Side-chain substitutions in a minibinder for phosphoglycerate mutase

The target was phosphoglycerate mutase from Panagrolaimidae.

Target sequence: MSGRLIYLIRHGERIDNVSHNWQKKSEYKSFKYDNSPLSDRGKVQGKELAKWFADKEVSHIFVSPFDRTLETASYMIGDREIPMKLEASFIEVLYLCEDPPGVRPKEDLIKKFPLIDTNYKSLIDPWNPKFKNEDLGDDGCFDRCRTAIKRVLNENEGNIAIVSHAATIRGILKALVGRATYVGQATVSVISEEDNTYIPVTISSADHLSDKSNLRPY

Starting binder sequence: DREEREAKESVAAELREKIEALLAQEPSASVEGQLRILLRLAAHPSVDSELFRDVIEEAADRLASYM

Predicted structure:
């Protein structure tokens, strides 16, 4: 019954979901188009994730290198001091990204997100990720998701959390439980590792969210 | 089910606004790149492209005319 828990968290609502002019704001002038940060609602969702996360036992947190996933993870962690491991293998599916993806320089990320684990080495270079078949749509990331989650689970002990994107979480779910499911923004999926099998405890739960409308499960 | 339809309408409105804003800008490599990403997203199975087909077709025509 008991076993390792794997928490899959999709980032909160993006500012470009509600504003097409978001890059014109002075604070986002240097942000690439594909690196939209959280909206105000996305920040609320992150704080509600914190309430859910407060009593969760987690040994490792892996985060996609985009600002929206780092913001979501930072809000979720709150006052806890759990390091964030920047892991490019959990980045957005590349066909929806700029080429290369609009990840900000490492120094800028560390300055904004001091919980980033500077000793952790990503499986793939965050600033020049190269994955095959990612021009083939959302299914294109299945292979790198499978490789990445297998390595993460083999190389780490204890419960893990992964803060990532719809297509990537869909790929992880396919790898672990054989089903490619789209999850909503700021939702949580929980997979239990029991005797070499992976059992979905919940998929795309929004129980922690006060506003469950339009979570864009795609 | 009703919420799913409203979500699809909201996504379509979001994508329409983004495409229209880019089409109103002067041609550039940046506008071209952003239009390509939006058209890829518009082709996603979860997106009801019929709700904004006119701007999808205009964007595709614009991209074909570049270079």
């Amino acid at each position: 019954m008991s076993g390792r828990l794997i928490y899959l968290i999709r980032h909160g609502e993006r500012i470009d979901n509600v504003s097409h002019n978001w890059q014109k704001k002075s604070e986002y002038k240097s942000f690439k188009y594909d690196n939209s940060p959280l909206s105000d609602r996305g920040k609320v969702q992150g704080k509600e994730l914190a309430k859910w996360f407060a009593d969760k036992e987690v040994s490792h947190i892996f985060v996609s290198p985009f600002d929206r996933t780092l913001e979501t993870a930072s809000y979720m962690i709150g006052d806890r001091e759990i390091p964030m491991k920047l892991e490019a293998s959990f980045i957005e599916v590349l066909y929806l990204c700029e080429d290369p993806p609009g990840v900000r320089p490492k120094e800028d990320l560390i300055k904004k997100f001091p919980l980033i684990d500077t000793n952790y080495k990503s499986l793939i270079d965050p600033w020049n990720p190269k994955f095959k078949n990612e021009d083939l749509g959302d299914d294109g990331c299945f292979d790198r998701c499978r490789t990445a989650i297998k390595r993460v689970l083999n190389e780490n002990e204890g419960n893990i959390a992964i803060v990532s994107h719809a297509a990537t979480i869909r790929g992880i779910l396919k790898a672990l439980v054989g089903r490619a499911t789209y999850v909503g923004q700021a939702t949580v999926s929980v997979i239990s590792e029991e005797d070499n099998t992976y059992i979905p405890v919940t998929i795309s739960s929004a129980d922690h969210l006060s506003d469950k409308s339009n979570l864009r499960p795609y | 089910d009703r919420e799913e339809r409203e979500a699809k309408e909201s996504v379509a409105a979001e994508l329409r606004e983004k495409i229209e804003a880019l089409l109103a800008q002067e041609p550039s490599a940046s506008v071209e790149g952003q239009l390509r990403i939006l058209l890829r997203l518009a082709a996603h199975p979860s997106v009801d492209s019929e709700l904004f087909r006119d701007v999808i077709e205009e964007a595709a025509d614009r991209l074909a005319s570049y270079m």

All structures and effects on binding described here were predicted by computation, and none was measured in a laboratory.

The first candidate, R40V, was a poorer predicted binder than the starting design, which remained the incumbent, or best design so far. Binder Arg40, in helix 2, had rested against target Tyr95 and hydrogen-bonded to its backbone. The candidate could not be placed reliably on the target, but valine's short side chain has no donor to replace that bond.

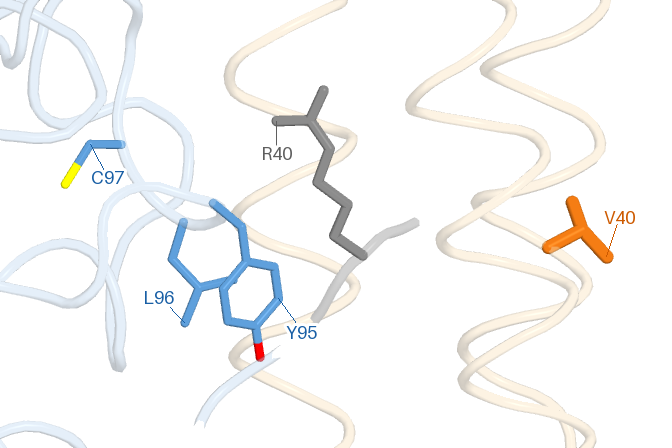
R40V beside target Tyr95, Leu96 and Cys97, with the old side chain gray, the new one orange and target residues blue. Dashes in these pictures mark polar contacts in a single prediction; the text counts only contacts that most of the models share.

Together, V11S and L41Y were computed to be unfavorable. Binder Val11 in helix 1 had packed against target Tyr218, while Leu41 in helix 2 only grazed target Leu96. No trustworthy model of the new complex emerged. Either lost hydrophobic surface at position 11 or added bulk at 41 could have been responsible.

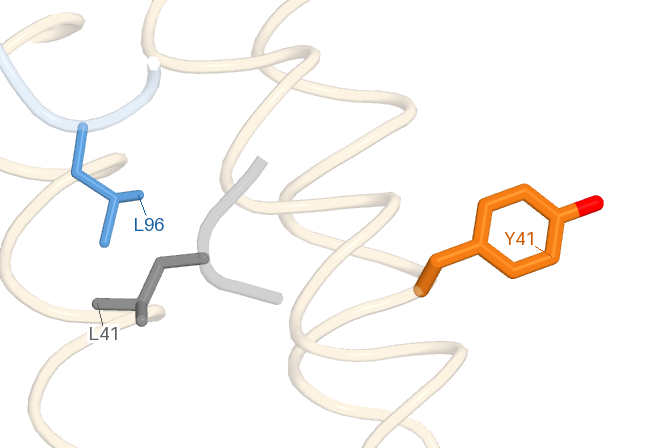
L41Y beside target Leu96.

With E14R and R40K, predicted affinity decreased. Binder Glu14 in helix 1 had formed a salt bridge with target Arg216 and a hydrogen bond with target Asn17, despite lying near the target's negative Asp16. The new geometry was uncertain. Arginine might have repelled Arg216, and the shorter lysine might have missed the backbone of target Tyr95.

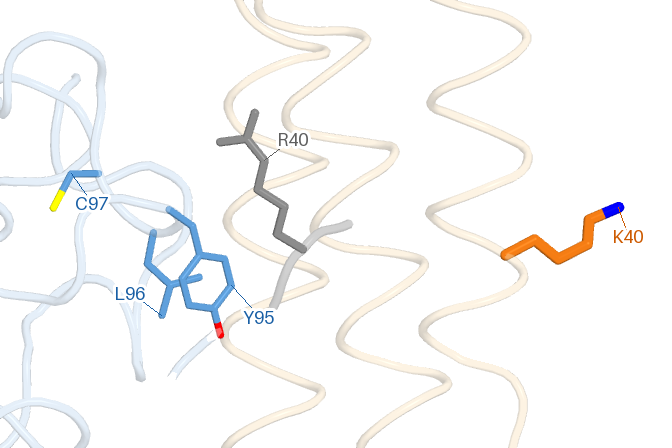
R40K beside target Tyr95, Leu96 and Cys97.

Pairing E14Q with L41F weakened the modelled interaction. Glutamine could in principle still hydrogen-bond to target Asn17, but it lacked the charge for a salt bridge with Arg216. Phenylalanine added a rigid ring at a position near target Leu96. The binding mode was unresolved, and neither substitution could be blamed alone.

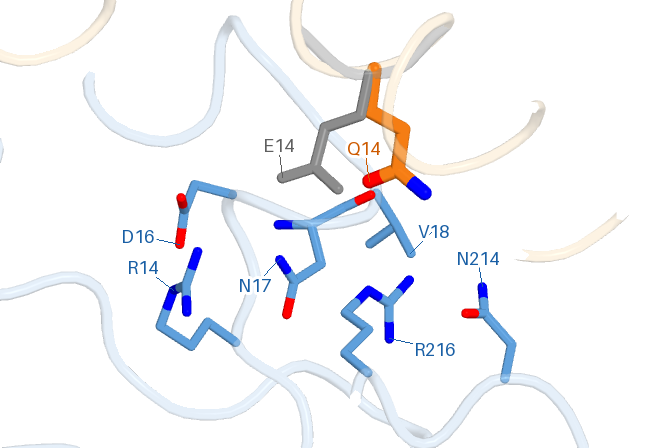
E14Q among target residues including Asp16, Asn17 and Arg216.

The candidate carrying L22V and S46Y was a far better predicted binder and became the incumbent. Binder Ser46, in the loop after helix 2, had touched target Tyr218, whereas tyrosine reached both Tyr218 and Tyr182. In helix 1, Leu22 had made no consistent contact, and valine only brushed target Tyr33. Added aromatic packing was a plausible explanation, although the two substitutions were not tested separately.

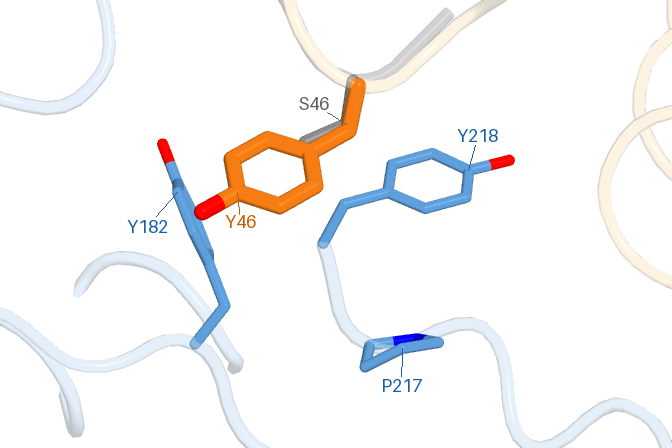
S46Y beside target Tyr182, Pro217 and Tyr218.

On this new background, I37L sharply decreased predicted affinity. Binder Ile37 in helix 2 had lain against target Leu96, and leucine contacted both Leu96 and Cys97. Elsewhere, binder Glu14 no longer sat close to the like charge of target Asp16. These contacts did not explain the loss, which showed that even swapping isomers could be costly.

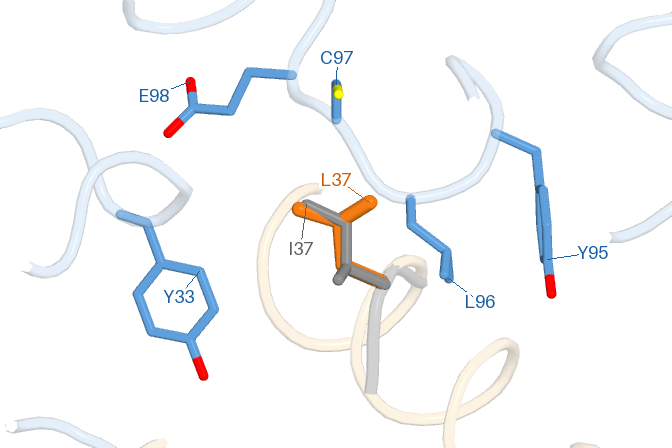
I37L among target residues including Tyr33, Leu96 and Cys97.

Q34L with I37V was predicted to destabilize the complex greatly. In helix 2, binder Gln34 had packed against target Tyr33, and Ile37 against target Leu96. The replacements' contacts could not be established. Valine kept isoleucine's branching but lost a carbon, and leucine removed a polar amide, so either might have spoiled the fit.

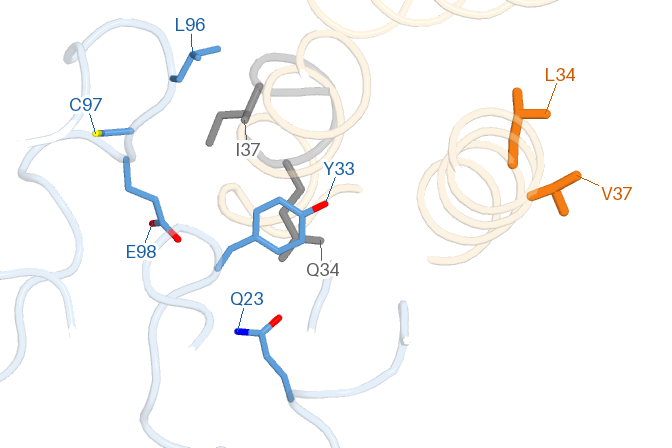
I37V and Q34L with target Gln23, Tyr33, Leu96, Cys97 and Glu98.

After H44G, the modelled interaction became much weaker. His44 in the binder's loop had hydrogen-bonded to target Asp138 and Tyr182 while nestling against Tyr182 and Tyr218. The candidate had no dependable bound arrangement. Removing the side chain presumably forfeited these contacts, and glycine may also have loosened the loop.

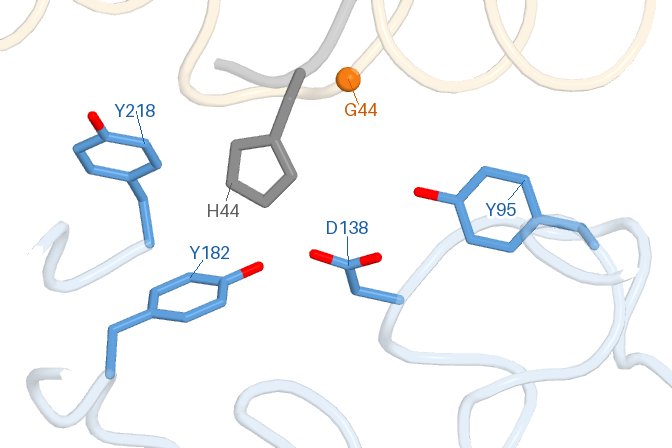
H44G beside target Tyr95, Asp138, Tyr182 and Tyr218.

The combination of K18E and Q34I was computed to be strongly unfavorable. Binder Lys18 in helix 1, though near the positive target Arg14, had held target Asp16 through a salt bridge and a hydrogen bond to its backbone. Glutamate would be expected to repel Asp16. However, the new placement was doubtful, and replacing binder Gln34 beside target Tyr33 may have contributed.

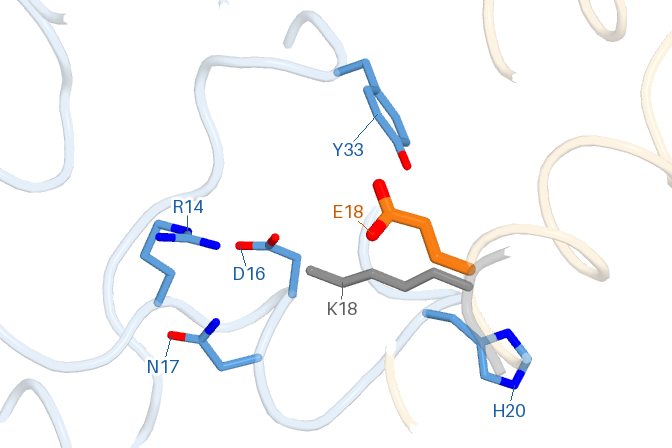
K18E among target residues including Arg14, Asp16 and Asn17.

V22I increased predicted affinity, and this candidate, still carrying Tyr46, became the incumbent. Binder Val22 had lightly touched target Tyr33, whereas isoleucine made no lasting target contact, so the interface offered no explanation. Better packing within the binder or a steadier helix 1 was possible, since isoleucine generally suits helices better than valine.

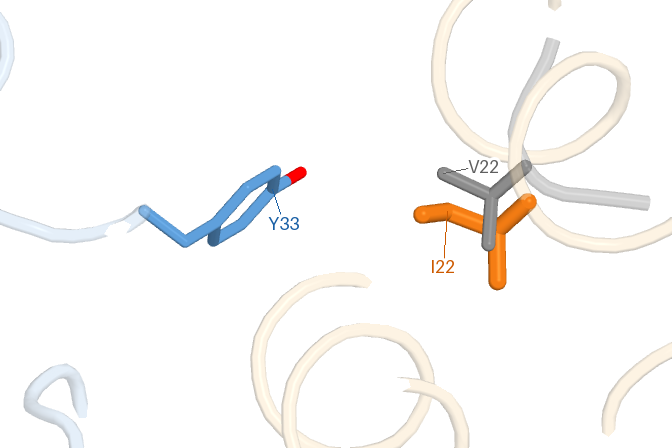
V22I with target Tyr33.

H44N gave a poorer predicted binder. Asparagine in the binder's loop kept the hydrogen bond to target Asp138 and the packing against Tyr218, but lost both kinds of contact with Tyr182. This suggested that a small amide could do only part of the work of the histidine ring.

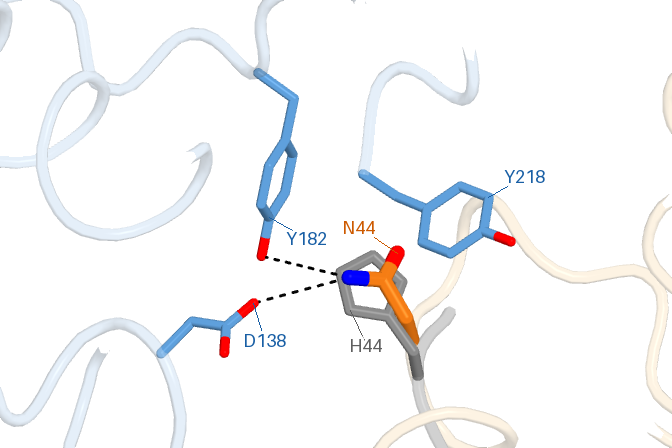
H44N beside target Asp138, Tyr182 and Tyr218.

Y46W was predicted to stabilize the complex and was carried forward with Ile22. Both tyrosine and tryptophan at this loop position lay against target Pro217 and Tyr218. Because the partners were unchanged, the gain may have come from the larger indole covering the same two rings more fully.

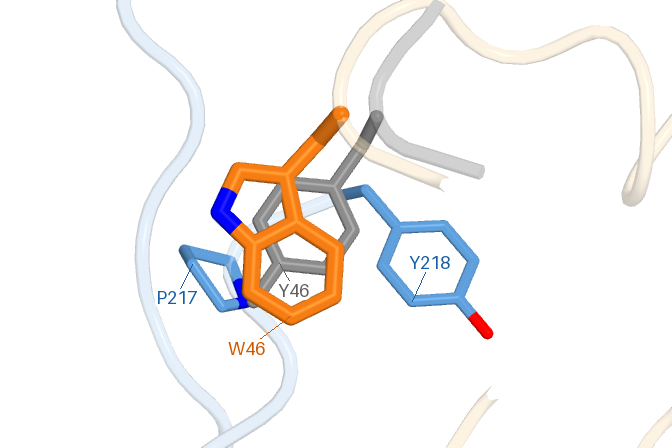
Y46W beside target Pro217 and Tyr218.

When S30D and I37S were introduced in helix 2, predicted affinity fell steeply. Binder Ser30 had no regular partner on the target, whereas Ile37 had contacted target Leu96 and Cys97. The candidate's position was not well defined. A small polar serine probably sacrificed hydrophobic packing, though an effect of the new aspartate could not be excluded.

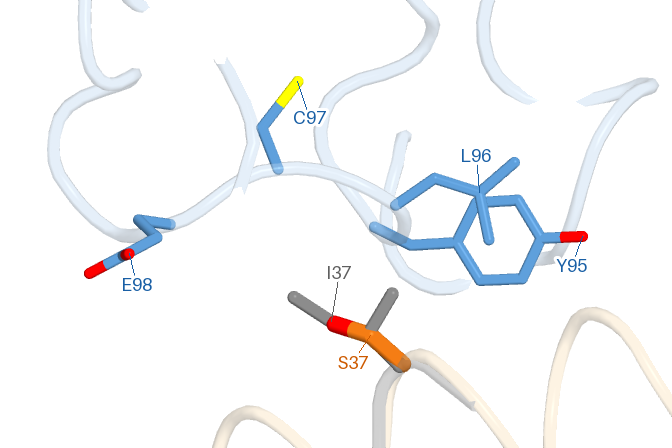
I37S beside target Tyr95, Leu96, Cys97 and Glu98.

V47A made the modelled interaction far weaker. In the incumbent, loop residue Val47 had joined Val11, His44 and Trp46 around target Tyr218. No reliable complex was obtained with alanine, whose single methyl group was probably too small to complete that cluster.

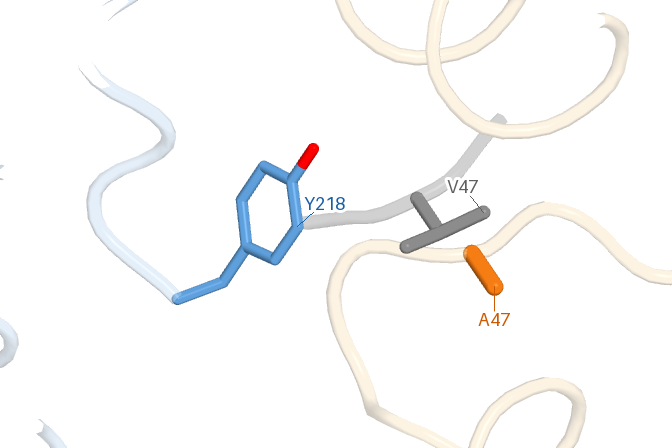
V47A beside target Tyr218.

R40F was computed to be highly unfavorable. Binder Arg40 had still been packing against target Tyr95 and bonding to its backbone, and where phenylalanine would sit remained unclear. Taken with the earlier valine and lysine candidates, the result suggested that this position needed arginine's combination of reach and hydrogen-bond donors.

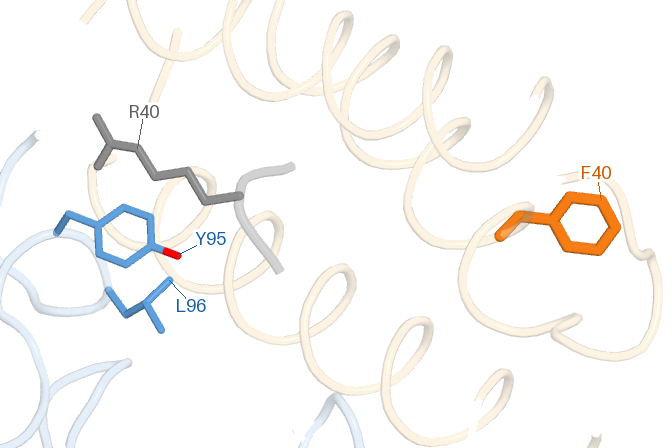
R40F beside target Tyr95 and Leu96.

S10E combined with H44N produced a much poorer predicted binder. At position 10 in helix 1, serine and glutamate alike only skimmed target Asn214. Binder Asn44 hydrogen-bonded to target Asp138 but lacked histidine's contacts with Tyr182 and Tyr218. Binder Ala7 also lost its packing against target Asn214, and Glu14 no longer packed against target Asn17 or lay near Asp16. Since H44N alone had cost less, S10E may have added to the damage, although that earlier candidate lacked Trp46.

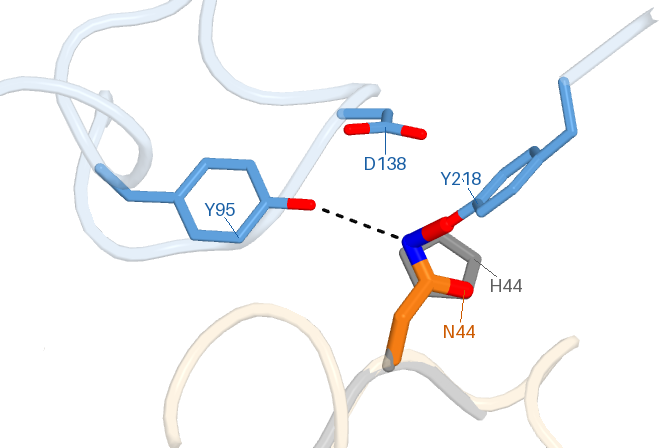
H44N beside target Tyr95, Asp138 and Tyr218.

E14P was predicted to destabilize the complex severely. Proline could supply neither the salt bridge from binder Glu14 to target Arg216 nor its hydrogen bond to target Asn17, and it may have distorted helix 1. The candidate could not be positioned with confidence, so these reasons remained inferences.

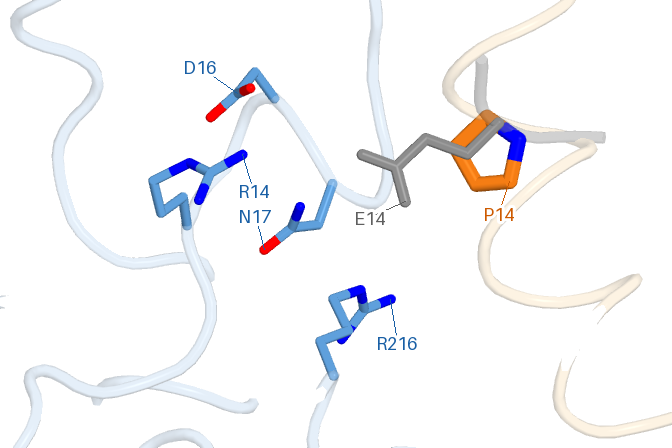
E14P beside target Arg14, Asp16, Asn17 and Arg216.

The best design overall differed from the start by L22I and S46W. It was a far better predicted binder, with a confidently modelled interface.

Final binder sequence: DREEREAKESVAAELREKIEAILAQEPSASVEGQLRILLRLAAHPWVDSELFRDVIEEAADRLASYM

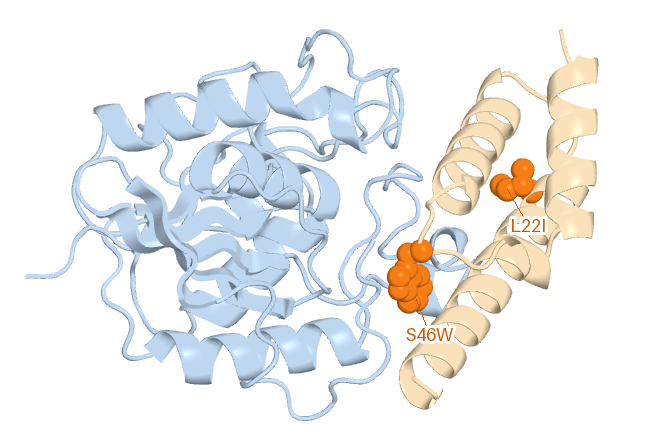
The whole final complex, with the target pale blue, the binder pale orange and side chains that differ from the start as orange spheres.

The predictions favored a binder that surrounded target Tyr218, using a large aromatic at position 46, best of all tryptophan, alongside valines at 11 and 47. They preferred histidine at 44, where it also hydrogen-bonded to target Tyr182. In helix 2 they favored Ile37 against target Leu96 and Cys97, and Arg40 reaching the backbone of target Tyr95. In helix 1, Glu14 and Lys18 complemented the charges of target Arg216 and Asp16, while isoleucine outperformed valine at 22 without steady target contact.

The changes to avoid, by these predictions, were smaller side chains at 44 or 47, hydrophobic replacements for Arg40, proline at 14 and even a conservative swap at 37. Charge reversals at 14 or 18, serine at 11, aliphatic residues at 34 and aromatics at 41 also appeared in poorer predicted binders, but only alongside a second substitution, so their individual costs remained uncertain.